# Side-chain changes in a nanobody against the nitrite reductase small subunit

The target is the small subunit of nitrite reductase (NADH) from Arthrobacter.

Target sequence: MTLQLDFSPEPALQEGLQGTWYPICRLADLEQCWGEAALIHGRQVALFRVDTEAVFAVSHRDPVSGSQVMARGLVGSKRQRFTITSPLHKQVYYLDSGEPVSGTDTALRSFPTRIADGVVEVLVA

Starting nanobody, numbered sequentially along the chain: EVQLVESGGGLVQPGGSLTLSCAASGSTDSIDLTAWYRQAPGKKRELVAGIFGFGFTLYMDSVKGRFTISRDNAKNSVYLQMNSLRAEDTAVYYCTADEDGDIQGPDADYWGQGTLVTVSS

Structure prediction before any mutation:
Amino acid sequence: MTLQLDFSPEPALQEGLQGTWYPICRLADLEQCWGEAALIHGRQVALFRVDTEAVFAVSHRDPVSGSQVMARGLVGSKRQRFTITSPLHKQVYYLDSGEPVSGTDTALRSFPTRIADGVVEVLVA
Amino acid sequence: EVQLVESGGGLVQPGGSLTLSCAASGSTDSIDLTAWYRQAPGKKRELVAGIFGFGFTLYMDSVKGRFTISRDNAKNSVYLQMNSLRAEDTAVYYCTADEDGDIQGPDADYWGQGTLVTVSS
Repeated sequence: MTLQLDFSPEPALQEGLQGTWYPICRLADLEQCWGEAALIHGRQVALFRVDTEAVFAVSHRDPVSGSQVMARGLVGSKRQRFTITSPLHKQVYYLDSGEPVSGTDTALRSFPTRIADGVVEVLVA
Repeated sequence: EVQLVESGGGLVQPGGSLTLSCAASGSTDSIDLTAWYRQAPGKKRELVAGIFGFGFTLYMDSVKGRFTISRDNAKNSVYLQMNSLRAEDTAVYYCTADEDGDIQGPDADYWGQGTLVTVSS
């Protein structure tokens, strides 16, 4: 499942943030508790809507295998944080940061997210 | 091992309320997610609401604003307050517990026996 929207991106000028906020889709269009892949500025990004207003964004590319699969991963929790488990080799990463939890020492890239007027936006540098 | 016992199901009219309870016993310190699933006749089991060990609560869109999940750690119990009940809420409700906090998997680590909720006039 790949989502595309025709919205104009805006640059991020906030302290400590660099990049461009890309509007991706309406929050209501994301299926809860499942991943969706989106193409954002040439990158495939996996989006996960966990609750009605909790959305996370990580690279769709599994850094271990190189395959574009992370949207098919399993969302869970470990050590009081949300995790994402790769569907191919069971590497586990923290969903909010991409830090590895198990099965690898390689981090998964994560991206800041926000919700503006019901639209999911992702910050890409 | 963890045992889960549900209670509070019953017959209620549309627009009514029920509170489901889930009492946990055993080795509960390893549980990262306690959740309610439901299964209506002829339908797939579906997640309703969950509460994580770190306190985050989640709700499916179908119940947000009508159902509230809460936890009483002193009693090792989780509750589902169900308000504004509709006919489509009729189902067997299962309490579940999962050590990995898996919110998408079909097989939580532990399951209760289920409690029937019937919403009918």

All structures are computed, and every statement about binding is a prediction from a modeled interface, not a measurement.

## 1. D102Y

Binder Asp102, in CDR3, becomes tyrosine. Its original contacts are unknown because the starting design cannot be placed reliably on the target. The variant ranks far higher and becomes the reference, the design on which further changes are made. Tyr102 rests against target Leu74 and Gly76, a nonpolar strand surface that probably suits a ring better than a carboxylate.

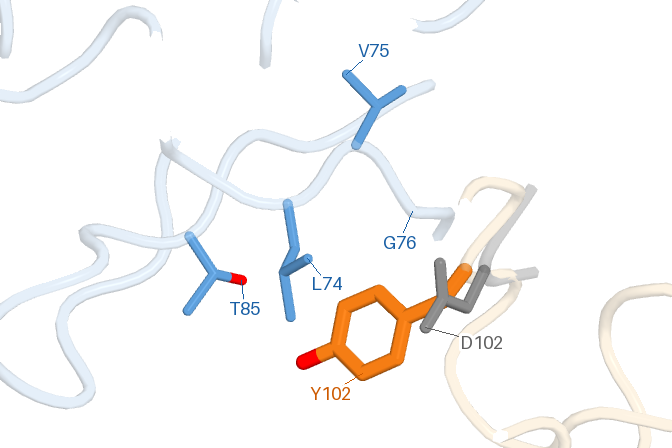
D102Y beside target Leu74, Gly76 and Thr85, with the old side chain gray, the new one orange and target residues blue. Here and below, any dashes link polar atoms that lie close in one sampled model; only those that persist from model to model count as bonds in the text.

## 2. F56L and Y102F

Binder Phe56, in CDR2, lies against target Asp51 and Phe82, while binder Tyr102 covers target Leu74 and Gly76. With leucine and phenylalanine in their places, the design ranks lower. Phe102 keeps the same partners, but Leu56 retains only target Phe82, which binder Phe54 no longer touches. Thinner CDR2 packing may be the cost.

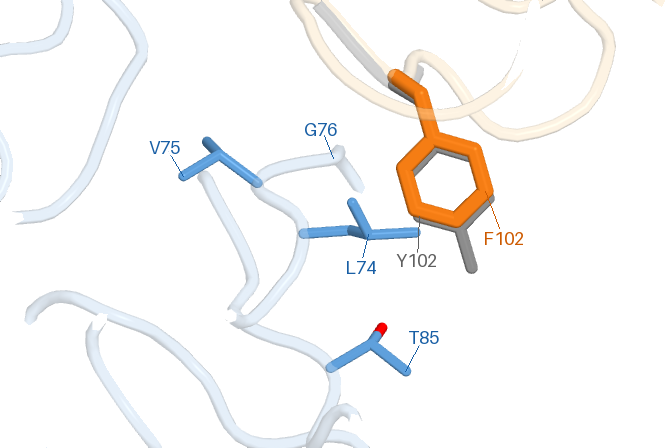
Y102F beside target Leu74, Gly76 and Thr85.

## 3. F56I and L58N

Isoleucine replaces binder Phe56, next to target Asp51 and Phe82, and asparagine replaces CDR2 Leu58, next to target Cys33 and Asp51. The pair comes out far behind in the prediction, with no dependable placement. Branching near the backbone at 56 or polarity at 58 could disrupt packing.

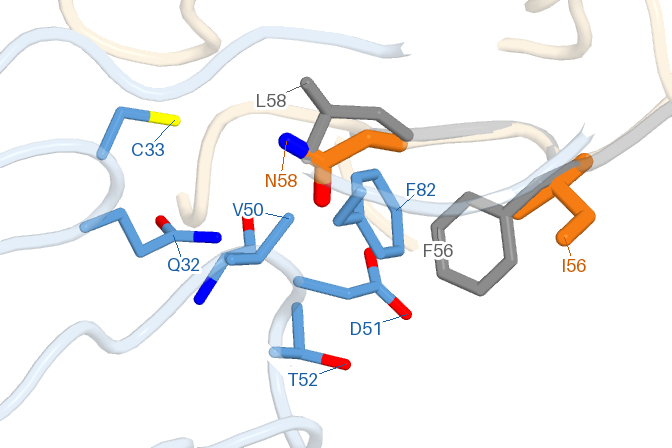
F56I and L58N overlaid on the reference pose, near target Cys33, Asp51 and Phe82.

## 4. D32Y and F56R

Binder Asp32, in CDR1, only grazes target Ser77 and Lys78, whereas binder Phe56 presses against target Asp51 and Phe82. Changing them to tyrosine and arginine is expected to hurt greatly. No reliable complex emerges. Arginine might pair with Asp51, but any such benefit appears insufficient in this combination.

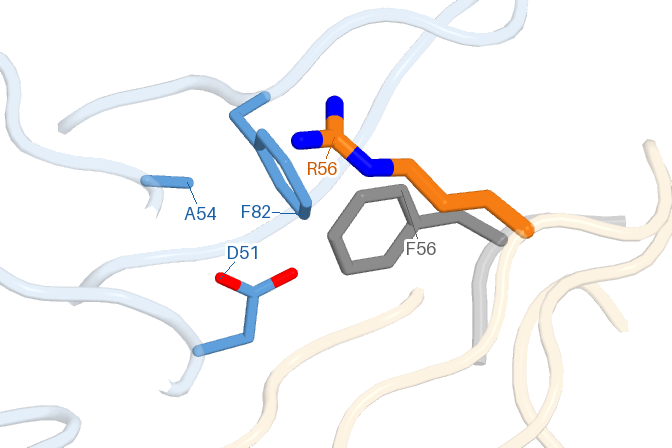
F56R near target Asp51, Ala54 and Phe82.

## 5. L58K

Binder Leu58, which contacts target Cys33 and Asp51, becomes lysine. This single change ranks far lower and leaves the binding geometry uncertain. Despite the nearby acid, the site probably needs a nonpolar side chain, since partly burying a charge is costly.

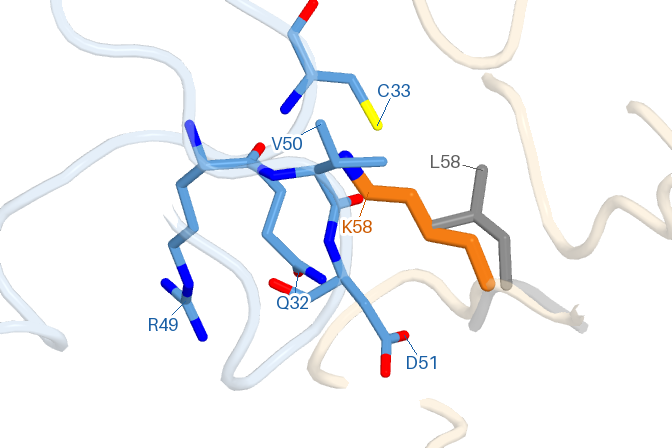
L58K overlaid on the reference pose, near target Cys33, Arg49 and Asp51.

## 6. Y102L and I103F

Leucine replaces binder Tyr102, which covers target Leu74 and Gly76. Phenylalanine replaces binder Ile103, which touches target Cys33 and Val75 and shares a backbone hydrogen bond with the latter. The variant is predicted to bind much more weakly and cannot be placed with confidence. Losing the flat ring at 102, crowding at 103, or both may be responsible.

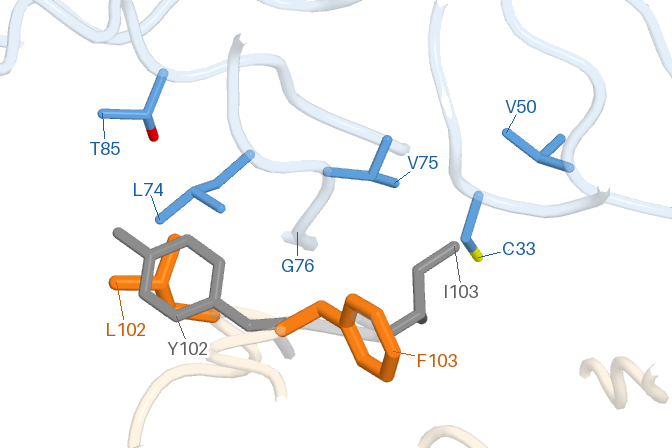
Y102L and I103F near target Cys33, Leu74, Val75 and Gly76.

## 7. F54S and F56L

Two CDR2 rings give way to serine and leucine: Phe54, against target Gln80 and Phe82, and Phe56, against target Asp51 and Phe82. The design ranks higher and becomes the reference.

Ser54 hydrogen-bonds to target Ser77 and makes a backbone hydrogen bond with Gln80, while Leu56 lies along target Gln80, Arg81 and Phe82. Binder Phe52, Leu58 and Tyr102 gain contact with target Gly76, Phe82 and Thr85, respectively. Binder Asp61 loses its packing against target Gln32, and binder Lys64 and Asp100 lose hydrogen bonds to target Thr52 and Ser77. The smaller residues seem to let CDR2 settle differently. F56L also appears in round 2, so its value may depend on its neighbors.

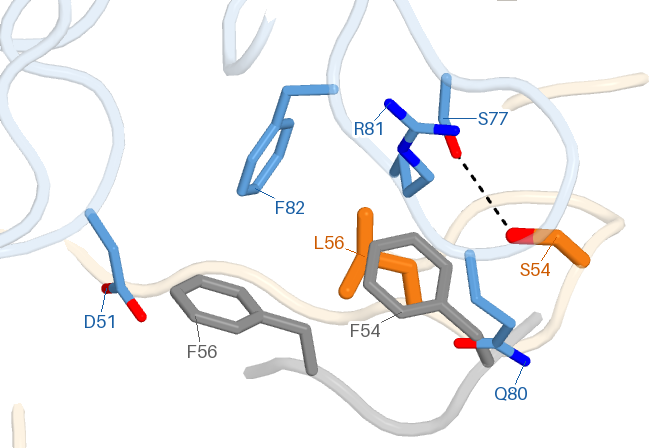
F54S and F56L among target Ser77, Gln80, Arg81 and Phe82.

## 8. Y102T and I103Y

Binder Tyr102, now against target Leu74 and Thr85, becomes threonine, and binder Ile103, against target Cys33 and Val75, becomes tyrosine. Together they are predicted to destabilize the complex severely. Thr102 reaches only target Gly76, Tyr103 keeps just the backbone bond, and binder Leu58 leaves target Phe82. Lost nonpolar contact is the likely cause.

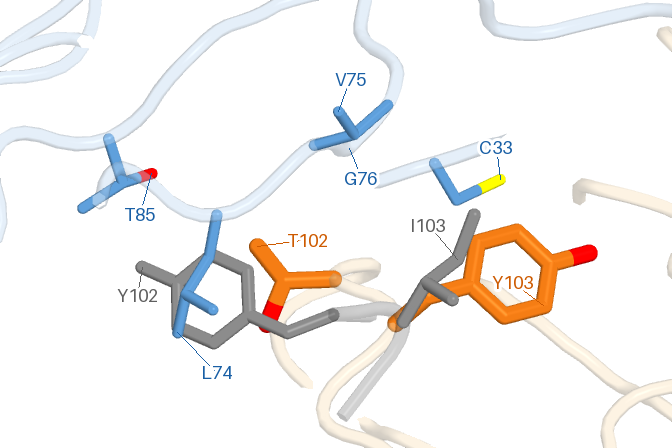
Y102T and I103Y near target Cys33, Leu74, Val75 and Thr85.

## 9. Y102F

This change removes only the hydroxyl of binder Tyr102, which lies on target Leu74 and Thr85. The ranking is essentially unchanged, and the reference keeps tyrosine. Phe102 holds the same contacts, suggesting that the ring matters most. It also points to F56L as the liability in round 2, although the background differs.

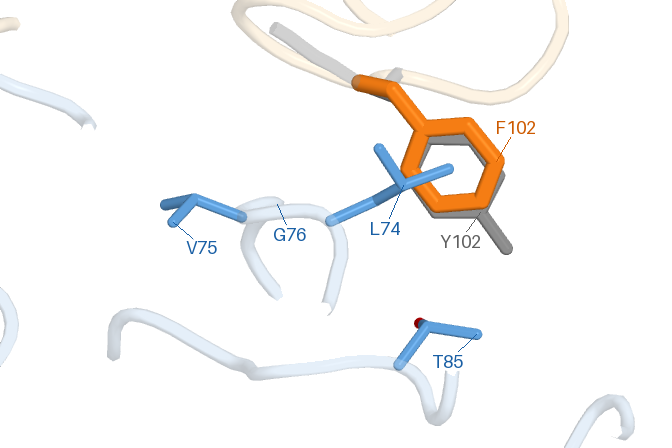
Y102F with target Leu74, Val75, Gly76 and Thr85.

## 10. G101L

CDR3 Gly101, which brushes target Val75, Gly76 and Ser77, becomes leucine. The prediction puts this variant far behind, without a trustworthy placement. There may be no room for a side chain, or the loop may need backbone angles that favor glycine.

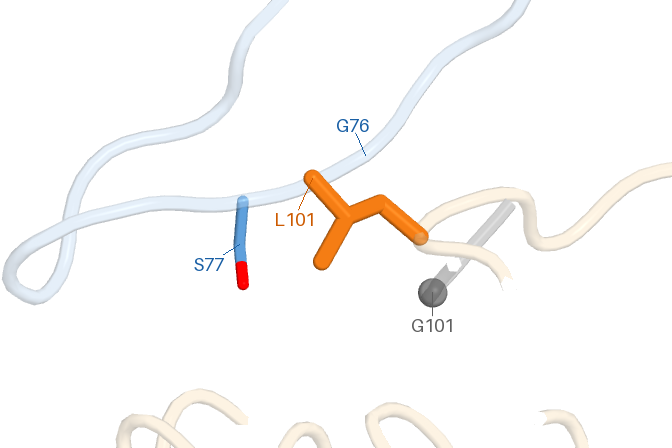
G101L beside target Gly76 and Ser77.

## 11. L56Y

Tyrosine replaces binder Leu56, which lies along target Gln80, Arg81 and Phe82. Predicted binding is much weaker. Tyr56 contacts target Asp51 and Phe82, hydrogen-bonding to the former. The binder's Lys64 and Asp100 hydrogen bonds return, and its Leu58 reaches target Val50. However, binder Ser54 loses its hydrogen bonds and binder Phe52 leaves target Gly76. The ring apparently pulls CDR2 toward its earlier arrangement, where serine contributes little.

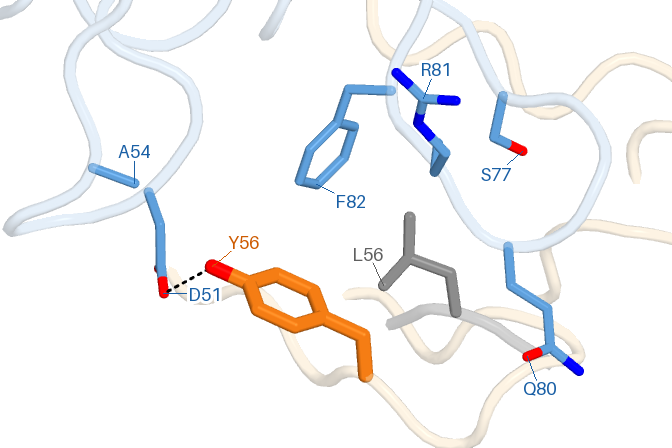
L56Y among target Asp51, Gln80, Arg81 and Phe82.

## 12. Q104R and P106E

In CDR3, Gln104 skims target Leu74 and Pro106 has no lasting target contact. With arginine and glutamate there, the design is predicted to bind more tightly and becomes the reference. Arg104 only brushes target Trp34 and Leu74, Glu106 finds no steady partner, and binder Tyr102 gains a hydrogen bond to target Thr85. The loop may shift subtly, but direct contacts do not explain the gain.

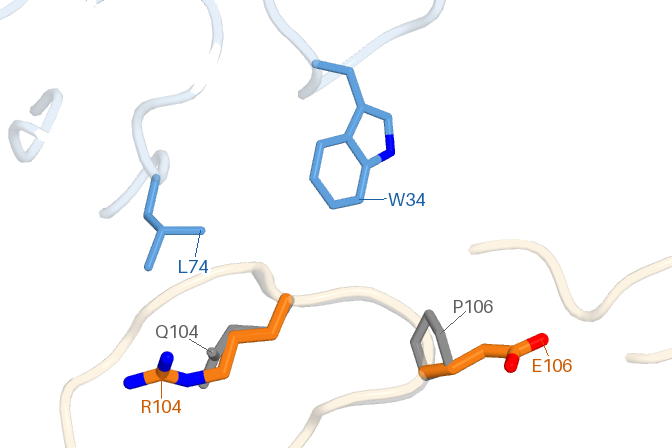
Q104R and P106E with target Trp34 and Leu74.

## 13. F52H and Y102S

CDR2 Phe52, lying over target Gly76 and Ser77, becomes histidine. Binder Tyr102, engaging target Leu74 and Thr85, becomes serine. The variant ranks far lower and has no reliable bound position. Both changes reduce hydrophobic surface, probably leaving this target strand poorly covered.

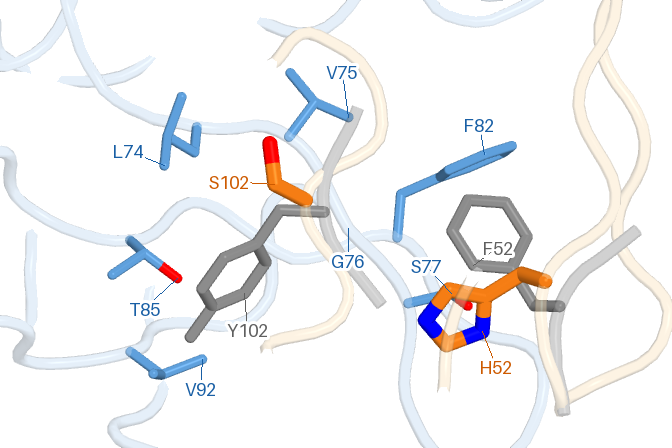
F52H and Y102S near target Leu74, Gly76, Ser77 and Thr85.

## 14. Y59N and I103V

Asparagine replaces CDR2 Tyr59, which makes a backbone hydrogen bond to target Gln32, and valine replaces binder Ile103, against target Cys33 and Val75. The pair is expected to hurt. The backbone bonds at both positions persist, but Val103 keeps its packing only with Cys33. The shorter side chain may underfill the site, though Y59N could also contribute.

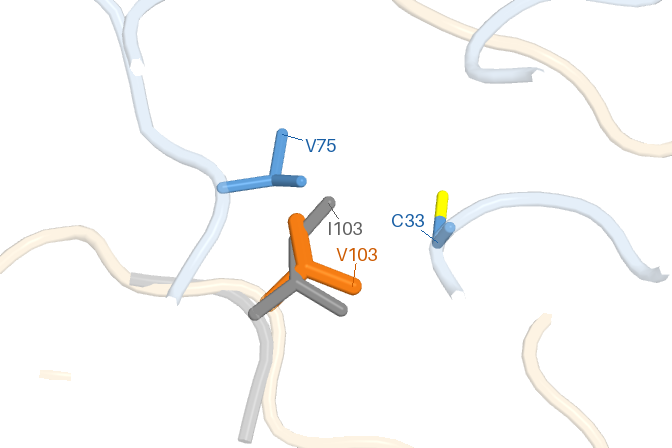
I103V beside target Cys33 and Val75.

## 15. S54E and G105E

Glutamate replaces both binder Ser54, bonded to target Ser77 and Gln80, and CDR3 Gly105, in light contact with target Trp34. The prediction is about level, so neither change is kept. Glu54 retains the Gln80 bond and trades Ser77 for the backbone of target Arg79. Glu105 leans on Trp34, while binder Tyr102 loses its hydrogen bond to target Thr85. Gains and losses plausibly cancel.

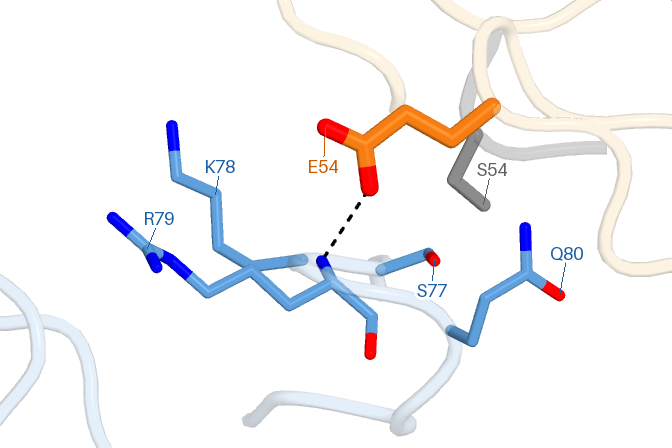
S54E beside target Ser77, Lys78, Arg79 and Gln80.

## 16. D107F

CDR3 Asp107, which has no persistent target contact, becomes phenylalanine. The design ranks about the same, and aspartate stays. Phe107 also makes no lasting contact, which probably explains the indifference.

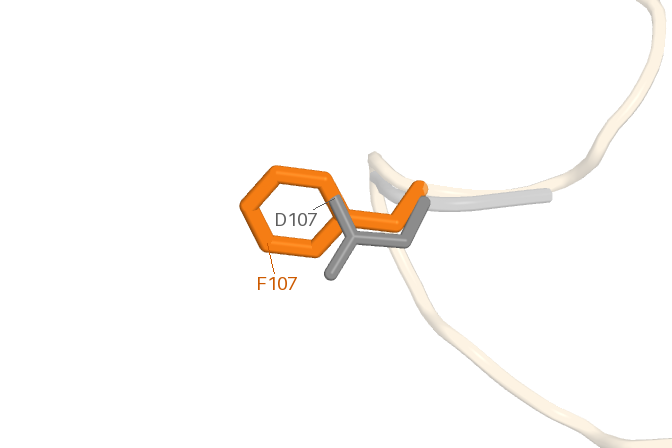
D107F, with no target residue near enough to draw.

## 17. S54T and Y59H

Binder Ser54, bonded to target Ser77 and Gln80, becomes threonine, and binder Tyr59, with its backbone bond to target Gln32, becomes histidine. The variant comes out far behind in the prediction. Yet these bonds all survive, and Thr54 adds packing against target Ser77 and Lys78. The contacts do not account for the drop.

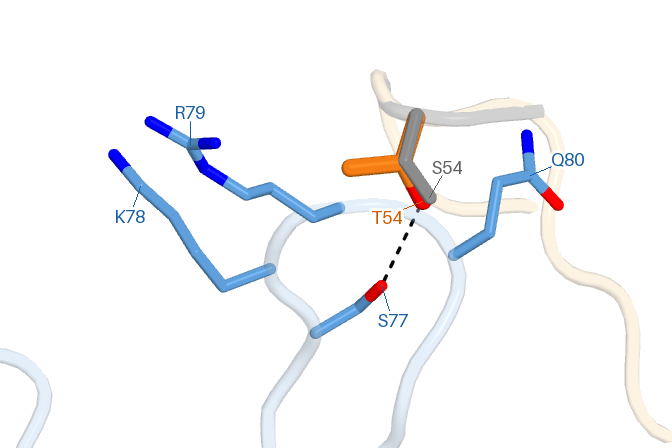
S54T beside target Ser77, Lys78, Arg79 and Gln80.

## 18. L58R and Y102H

Arginine replaces binder Leu58, against target Cys33 and Phe82, and histidine replaces binder Tyr102, against target Leu74 and Thr85. The changes are predicted to destabilize the complex greatly, and no convincing placement remains. A charge at 58 probably hurts as in round 5, and the more polar ring at 102 may add to the penalty.

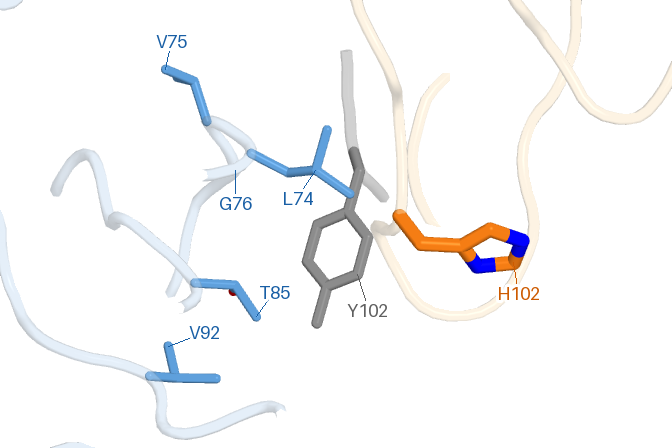
Y102H overlaid on the reference pose, near target Leu74, Thr85 and Val92.

## What the predictions favor

The best design is the reference from round 12, carrying F54S, F56L, D102Y, Q104R and P106E. It ranks far higher than the start, and its interface is modeled with moderate confidence.

Final sequence: EVQLVESGGGLVQPGGSLTLSCAASGSTDSIDLTAWYRQAPGKKRELVAGIFGSGLTLYMDSVKGRFTISRDNAKNSVYLQMNSLRAEDTAVYYCTADEDGYIRGEDADYWGQGTLVTVSS

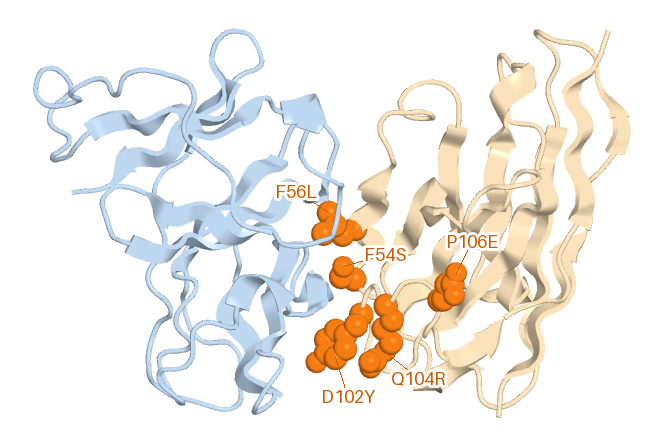
The final complex, with the target pale blue, the binder pale orange and side chains that differ from the start as orange spheres.

In CDR3, the predictions favor tyrosine or phenylalanine at 102, over target Leu74 and Thr85. They favor flanking that ring with glycine at 101 and isoleucine at 103, which packs against target Cys33 and Val75 and pairs with the Val75 backbone. Arg104 and Glu106 are favored as a pair, perhaps indirectly.

In CDR2, they favor phenylalanine at 52 over target Gly76 and Ser77, a hydrogen-bonding residue such as serine at 54, and leucines at 56 and 58 around target Phe82. The preferences at 52, 54 and 103 rest on paired changes and are less certain. Alongside, binder Tyr59, Met60 and Asp61 engage target Gln32, and framework Asp61 and Lys64 form salt bridges with target Arg49 and Asp51, respectively.

The predictions argue against positive charge at 58, tyrosine at 56 alongside Ser54, bulk at 101 and small polar residues at 102. Overall, they favor closely fitted nonpolar side chains over the target's strands, supported by hydrogen bonds and salt bridges nearby.